# Nanobody design against a Lachnospiraceae PTS subunit IIA

The target was PTS sugar transporter subunit IIA from Lachnospiraceae. All structures and binding effects here were computed, not measured.

Target sequence: MNLSEIFNENAIAVDIPADSKMKALEYLTDLLYKDQAIGDESEFLKDVLIREGEGQTGIGDGIAIPHGKSGTVRKDCIAFGKLKQPVTWESVDGKPVSVIFLFAVNKTTDADNHLRMMAMVARSLADEEICRRIKEVATKEDVFAVINEITAAMGIPAVN

Starting nanobody: QVQLQESGGGLVQAGGSLRLSCAASGTLDGIYARGWYRQAPGKEREFVATIASSGRTRYADSVKGRFTISRDNAKNTVYLQMNSLKPEDTAVYYCAVITLEEEDSLLLKFYWGQGTQVTVSS

Predicted starting complex, target first:
């Protein structure tokens, strides 16, 4: 089991010019569509917004972990986005969000390993050093470096 | 389900101190953070402080340097030491537990106490 099963280079973007929560989610949904991880952008975005209505996804320090549990998901995965500027987002600390981990999960997924790995990623974002580094990323390579650090902290082998 | 019991609120003069406590009972897997929020009359509930499962603390800018969150895991209790209190700190203070539940596909859920009044007089 390794992190490459849920992260890939094509679903990672920095300097996203979105100026609202909705535009940020649309941008990341488009990345997933272009990566063929989802089959329908509108259906997936609708499912993400349903889950946004069930609880807060801003976990603090400018980071959010929105997610869509959707029948249009072809591959369980995480899209990563860093915005050029923070946007308003319901967060545990009341601060705006600039870093987003958008989780895509199929409605019929019985693969506990993928959900557990995604939860481990979410929990690692409570670590102060990881949070500091992820907020400072400027390139896709920087993002992978932080993701590999997350994996090492959890005892998951790094992706070669 | 978790049950939360706040204590320690009251009336205090500006510049004074109070210590809030929040005992949790019951069993709840997936605790992500515990913390304190407050709500002044006519305002929305706002973040004050959290302590993550890792022990990392976070504070609102308005209380940083004056308030300290801590915990006693053996008693399943979190504390908020409030020093140098200002009239602006007057509010109902709510204890919170925040969970990240894997069964609900990474949904953050808040469990709230009933609140304890803090009144800071000038």
């Amino acid at each position: 089991m390794n992190l490459s099963e849920i992260f890939n280079e094509n679903a990672i973007a920095v300097d996203i010019p979105a100026d609202s929560k909705m535009k940020a989610l649309e941008y990341l949904t488009d990345l997933l569509y272009k990566d063929q991880a989802i089959g329908d952008e509108s259906e997936f975005l609708k499912d993400v917004l349903i889950r946004e209505g069930e609880g807060q996804t801003g976990i603090g320090d400018g980071i959010a972990i929105p997610h869509g549990k959707s029948g249009t998901v072809r591959k369980d995965c995480i899209a990563f986005g860093k915005l050029k500027q923070p946007v308003t987002w319901e967060s545990v600390d009341g601060k705006p969000v600039s870093v987003i981990f958008l989780f895509a999960v199929n409605k019929t997924t019985d693969a506990d390993n993928h959900l557990r790995m995604m939860a481990m990623v979410a929990r690692s974002l409570a670590d102060e050093e990881i949070c500091r580094r992820i907020k400072e990323v400027a390139t896709k390579e920087d993002v992978f470096a932080v993701i590999n650090e997350i994996t090492a902290a959890m005892g998951i082998p790094a992706v070669n | 389900q978790v049950q939360l019991q706040e204590s320690g609120g009251g009336l205090v003069q500006a510049g004074g101190s109070l210590r809030l406590s929040c005992a949790a009972s019951g069993t709840l897997d997936g605790i992500y953070a515990r913390g304190w929020y407050r709500q002044a009359p006519g305002k929305e509930r706002e973040f004050v402080a959290t302590i993550a499962s890792s022990g990392r603390t976070r504070y609102a800018d308005s209380v940083k340097g004056r308030f300290t969150i801590s915990r006693d895991n053996a008693k399943n209790t979190v504390y908020l030491q409030m020093n140098s209190l200002k009239p602006e700190d007057t509010a109902v203070y709510y204890c919170a537990v925040i969970t990240l539940e894997e069964e609900d596909s990474l949904l953050l859920k808040f469990y709230w106490g009933q609140g304890t009044q803090v009144t800071v007089s000038s």

Numbering is sequential along each chain, not an antibody scheme.

The nanobody's CDR3 loop laid Leu100, Leu106 and Leu108 across a largely nonpolar target patch including Ile59, Met118, Ala119 and Ala122. Binder Tyr37, Phe47, Ile98 and Phe110 gathered around target Val92, while CDR2's Arg56 and Arg58 formed salt bridges with target Asp61. This design was the first template, the running best on which changes were made.

## Trial 1

Binder Leu106 was changed to Val and Leu108 to His. The former had touched target Phe103, Met118 and Ala119, the latter Gln56 and Ile59.

Predicted affinity fell sharply, and the template stayed. No reliable pose emerged, but shortening one leucine and making the other polar plausibly disrupted hydrophobic packing.

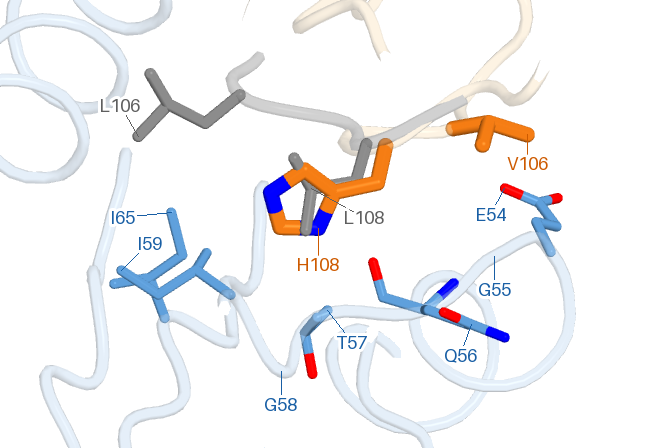
Leu106 to Val and Leu108 to His near target Gln56 and Ile59, with old side chains gray, new ones orange and target residues blue. Each close-up shows one of several predicted models, with close polar atoms joined by dashes; some don't hold up in repeat predictions, and the text doesn't count them.

## Trial 2

Binder Tyr32, against target Ile59 and Ala126, went to Phe. So did Arg56, which had paired with target Asp61 and touched Glu128.

Predicted affinity rose, making this the template. Phe32 kept both contacts, and Phe56 lay against target Glu128 without the salt bridge. Neither hydroxyl nor charge seemed essential, though the contacts did not explain the gain.

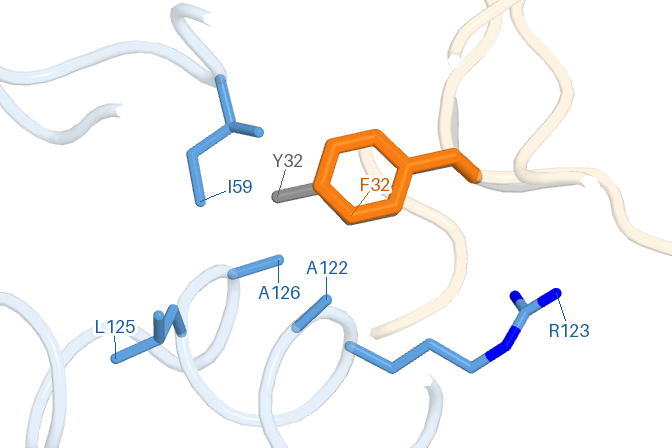
Tyr32 to Phe beside target Ile59 and Ala126.

## Trial 3

The binder changes were Ala52 to Phe and Leu100 to Asn. Ala52 had grazed target Ala126; Leu100 had rested on target Ala122 and Arg123, its backbone hydrogen-bonding to the latter.

The variant was expected to be a much weaker binder and was dropped. It could not be placed confidently, leaving crowding at 52 and lost packing at 100 as possible causes.

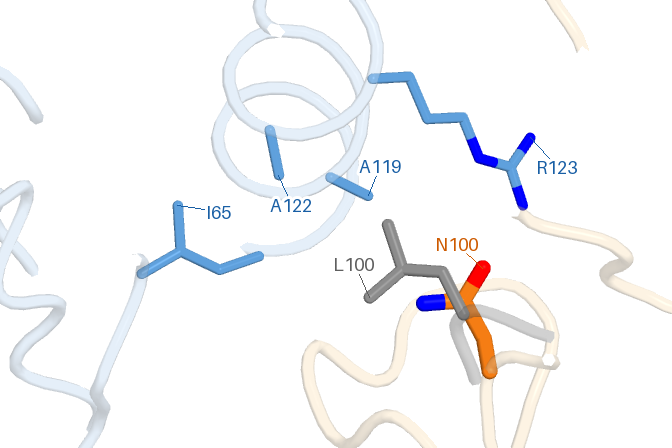
Leu100 to Asn near target Ala122 and Arg123.

## Trial 4

Binder Ile31 went to Val, Leu106 to Ser and Leu107 to Val. Respectively, they had brushed target Arg123, covered the Met118 patch and touched Glu54.

Predicted affinity decreased, and the template stood. Ser106 hydrogen-bonded to target His67, while both valines made faint contact at most. The new bonds probably did not repay the lost nonpolar packing.

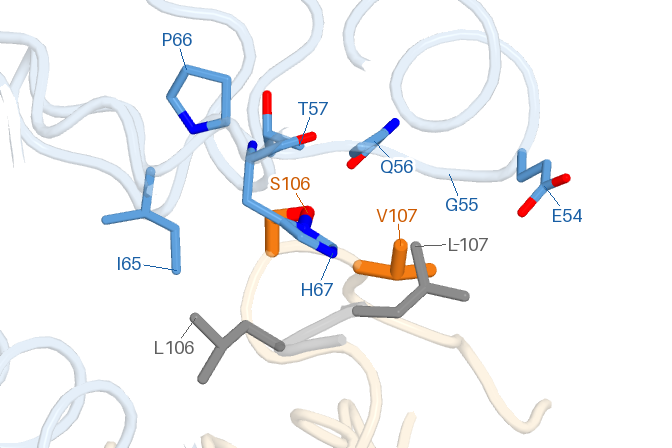
Leu106 to Ser and Leu107 to Val near target Glu54 and His67.

## Trial 5

Binder Leu100 went to Asn, Asp104 to Gly and Phe110 to Ile. Leu100 had contacted target Ala122 and Arg123, and Phe110 target Gln56 and Val92; Asp104 had no steady partner.

Predicted affinity fell steeply, so nothing was kept. Asn100 lost steady contact, and Gly104 and Ile110 only skimmed the target. Lost packing at 100, 110 or both was the likely cost.

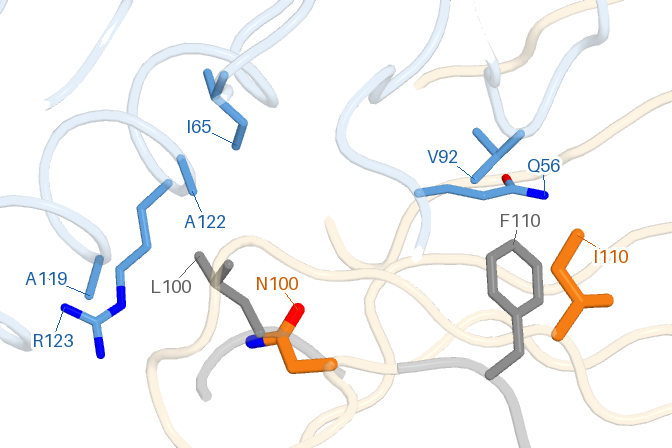
Leu100 to Asn and Phe110 to Ile with target Gln56, Val92 and Arg123.

## Trial 6

Binder Ser105, whose backbone bonded to target His67, went to Thr. Binder Leu107, against target Glu54, went to Lys.

Predicted affinity was about unchanged, and the template remained. Thr105 added hydrogen bonds to target Arg51. Lys107 formed a salt bridge with target Glu54, but repulsion from nearby Arg51 may have offset the gains.

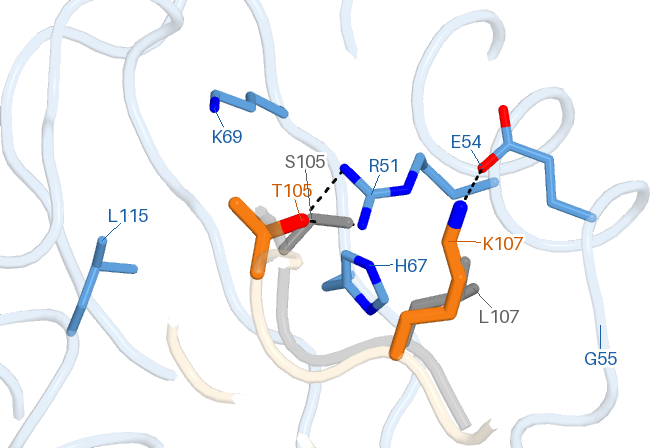
Ser105 to Thr and Leu107 to Lys near target Arg51, Glu54 and His67.

## Trial 7

Binder Glu102, touching target Ala119, went to Met, and binder Leu108, against target Thr57 and Ile59, went to Gln.

Predicted affinity decreased greatly, and both were discarded. Met102 reached target Leu115, Arg116 and Ala119, while Gln108 traded its packing for a hydrogen bond to the target's Gln56 backbone. That site probably preferred a nonpolar occupant.

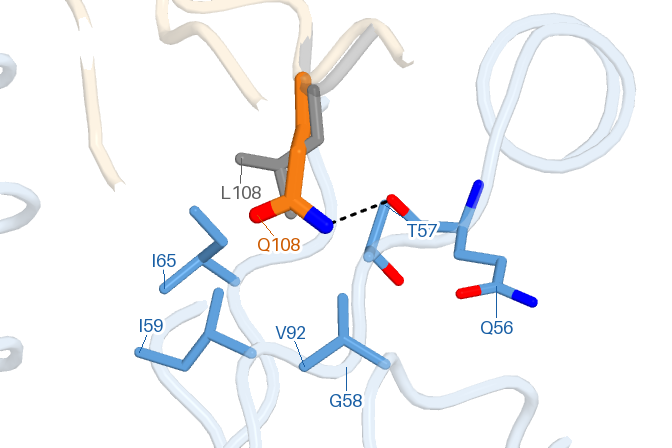
Leu108 to Gln beside target Gln56, Thr57 and Ile59.

## Trial 8

Binder Phe32 went to Asn, Leu107 to Met and Phe110 to Trp. Their target partners had been Ile59 and Ala126; Glu54; and Gln56 and Val92.

This design was expected to be a far weaker binder and was set aside. Without a dependable pose, lost aromatic packing at 32 and excess bulk at 110 remained guesses.

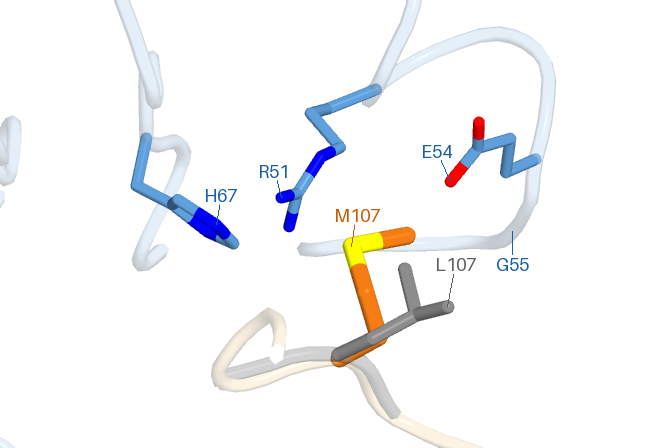
Leu107 to Met near target Arg51 and Glu54.

## Trial 9

Binder Gly30 went to Glu, Asp104 to Ser and Leu108 to Phe. Gly30 had grazed target Arg123, Asp104 had lacked stable contacts, and Leu108 had met target Thr57 and Ile59.

Predicted affinity fell a long way, leaving the template unchanged. Glu30 found no lasting partner, and Ser104 made only marginal contact. Phe108 lay on target Gln56 and Ile59, while binder Leu100 lost its hydrogen bond to target Arg123, perhaps because the ring shifted CDR3.

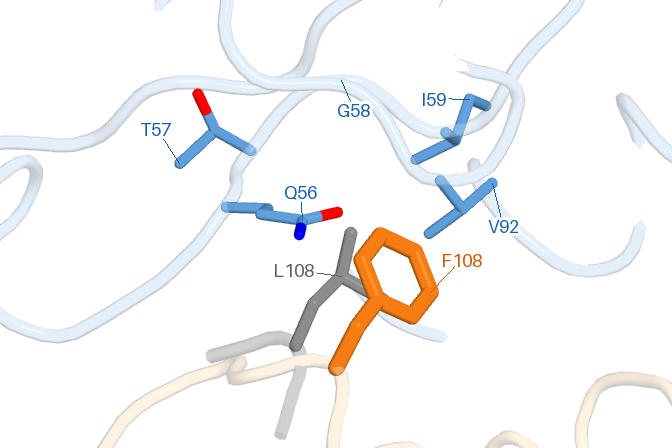
Leu108 to Phe beside target Gln56 and Ile59.

## Trial 10

Binder Asp104, still unpartnered, went to Asn, and Leu108, on target Thr57 and Ile59, went to Lys.

Predicted affinity decreased sharply, and neither was retained. No trustworthy pose was found; burying a charge beside target Ile59 would plausibly be costly.

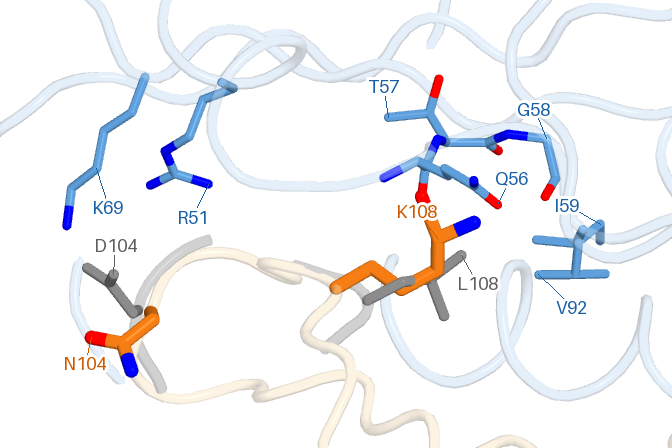
Asp104 to Asn and Leu108 to Lys with target Arg51, Ile59 and Lys69.

## Trial 11

Binder Leu100 went to Asp and Leu106 to Tyr. Together they had covered target Phe103, Met118, Ala119, Ala122 and Arg123.

The result was expected to be a much weaker binder, so the template held. Its placement was uncertain, but a charge and a bulky ring may have fitted this largely nonpolar surface poorly.

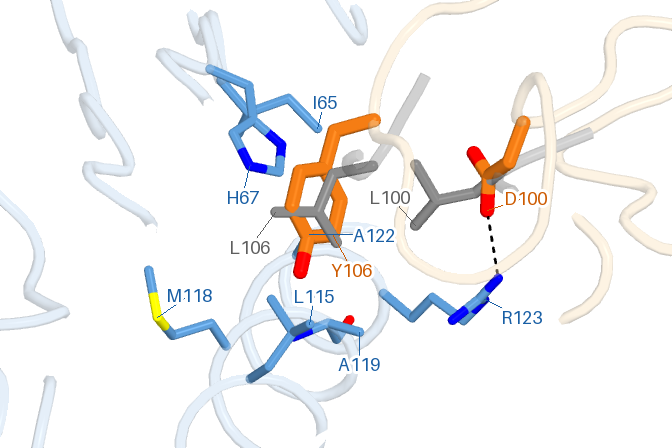
Leu100 to Asp and Leu106 to Tyr near target Met118, Ala119 and Ala122.

## Trial 12

Binder Gly30 went to Tyr, Leu108 to Thr and Phe110 to Tyr. On the target, the first had brushed Arg123, the second had touched Thr57 and Ile59, and the third Gln56 and Val92.

Predicted affinity fell, and the changes were dropped. Tyr30 leaned on target Arg123 and Tyr110 kept its partners. Thr108 bonded to the target's Gln56 backbone instead of packing, and binder Leu100 lost its hydrogen bond; these losses probably outweighed the gains.

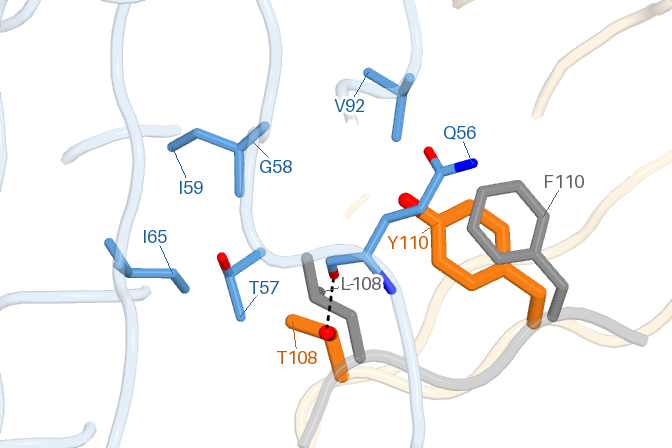
Leu108 to Thr and Phe110 to Tyr near target Gln56, Ile59 and Val92.

## Trial 13

Binder Gly30 went to Asp, Arg58 to Asn and Leu107 to Arg. Respectively, they had skimmed target Arg123, paired with Asp61 and rested on Glu54.

Predicted affinity increased, and all three entered the template. Asp30 and Arg107 formed salt bridges with target Arg123 and Glu54, although Arg107 sat near target Arg51. Asn58 hydrogen-bonded to target Asp93 and Lys95. Better polar pairing around the hydrophobic patch probably helped.

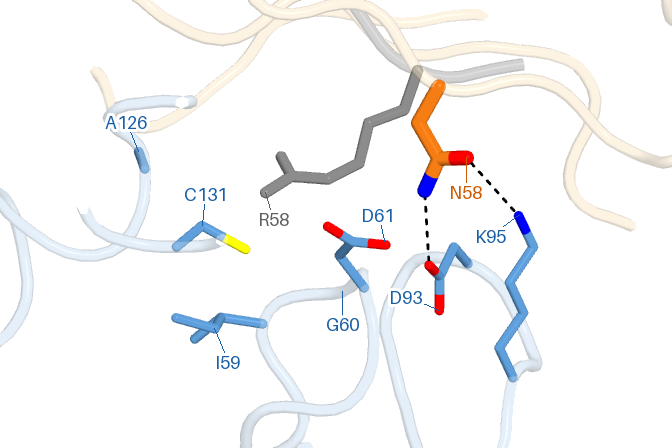
Arg58 to Asn near target Asp61, Asp93 and Lys95.

## Trial 14

Binder Ala52, lightly touching target Ala126, went to Thr. Binder Asp104, whose backbone now bonded to target Arg51, went to Gly.

The variant was expected to be a stronger binder and became the template. Thr52 packed against target Ala126 and hydrogen-bonded to its backbone, a bond binder Ser54 lost. Gly104 made little contact, while binder Glu102 gained a salt bridge with target Arg123. A snugger fit at 52 or a more flexible CDR3 may have contributed.

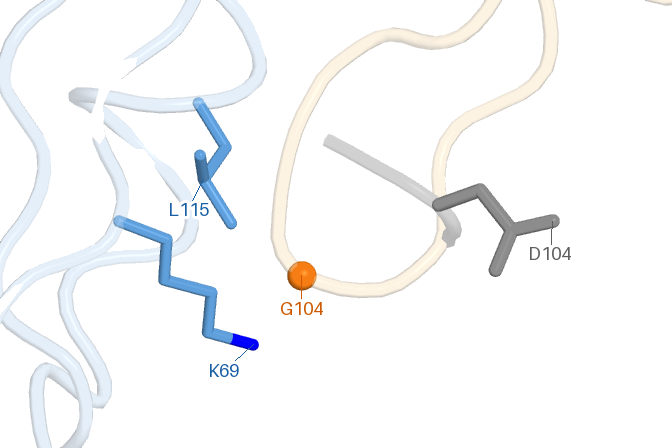
Asp104 to Gly near target Lys69 and Leu115, with the old binder overlaid on the new pose.

## Trial 15

Binder Asn58 went to Leu, Glu102 to Leu and Leu108 to Ile. In this template, Asn58 only grazed target Asp61, Glu102 engaged target Ala119 and Arg123, and Leu108 lay on target Thr57 and Ile59.

Predicted affinity rose, and all three were kept. Leu58 covered target Gly60 and Asp61, Leu102 met target Leu115, and Ile108 added target Ile65. The binder's own Asp61 paired with target Lys95. Broader packing likely helped outweigh the salt bridge lost at 102.

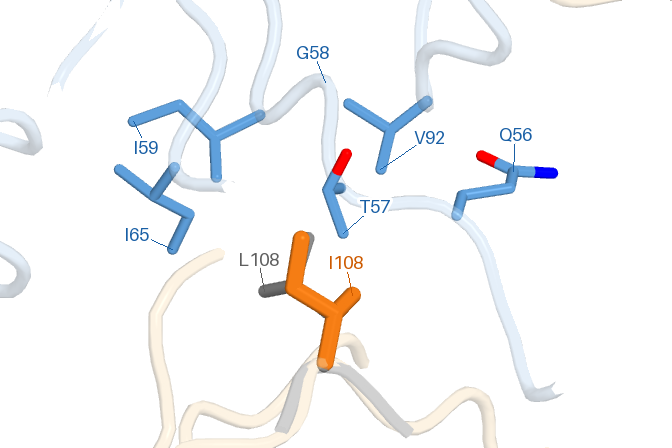
Leu108 to Ile beside target Thr57, Ile59 and Ile65.

## Best design and what the predictions favor

Trial 15 gave the best design, expected to be a far stronger binder than the start, with a confidently modelled interface. It carried Asp30, Phe32, Thr52, Phe56, Leu58, Leu102, Gly104, Arg107 and Ile108.

Final sequence: QVQLQESGGGLVQAGGSLRLSCAASGTLDDIFARGWYRQAPGKEREFVATITSSGFTLYADSVKGRFTISRDNAKNTVYLQMNSLKPEDTAVYYCAVITLELEGSLRIKFYWGQGTQVTVSS

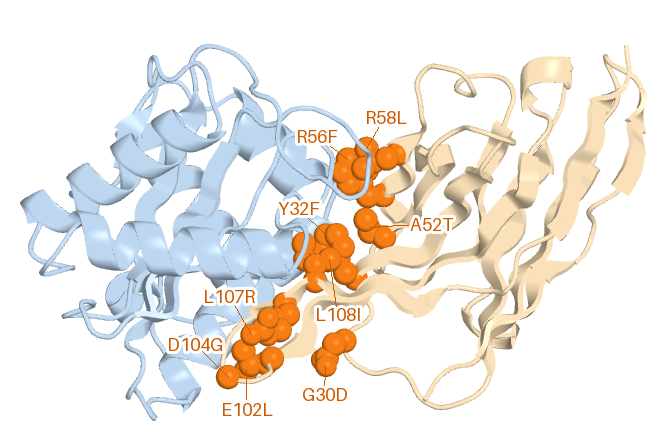
The final complex, with the target pale blue, the binder pale orange and side chains differing from the start as orange spheres.

Because changes always came in groups, individual preferences are inferences. The predictions favor an aliphatic CDR3 core: leucines at 100 and 106 against the target helix bearing Ala119 and Ala122, and Ile or Leu at 108 against target Ile59. Phenylalanines at binder 32, 56 and 110 and leucines at 58 and 102 extend that packing, while binder Tyr37 and Ile98 hold target Val92.

Around this core, they favor an acid at binder 30 for target Arg123, Arg at 107 for target Glu54, and a small hydrogen-bonding residue at 52 for target Ala126. They disfavor making binder 100, 106 or 108 polar, or shortening 106 or placing rings at 106 or 108, even when new contacts appear.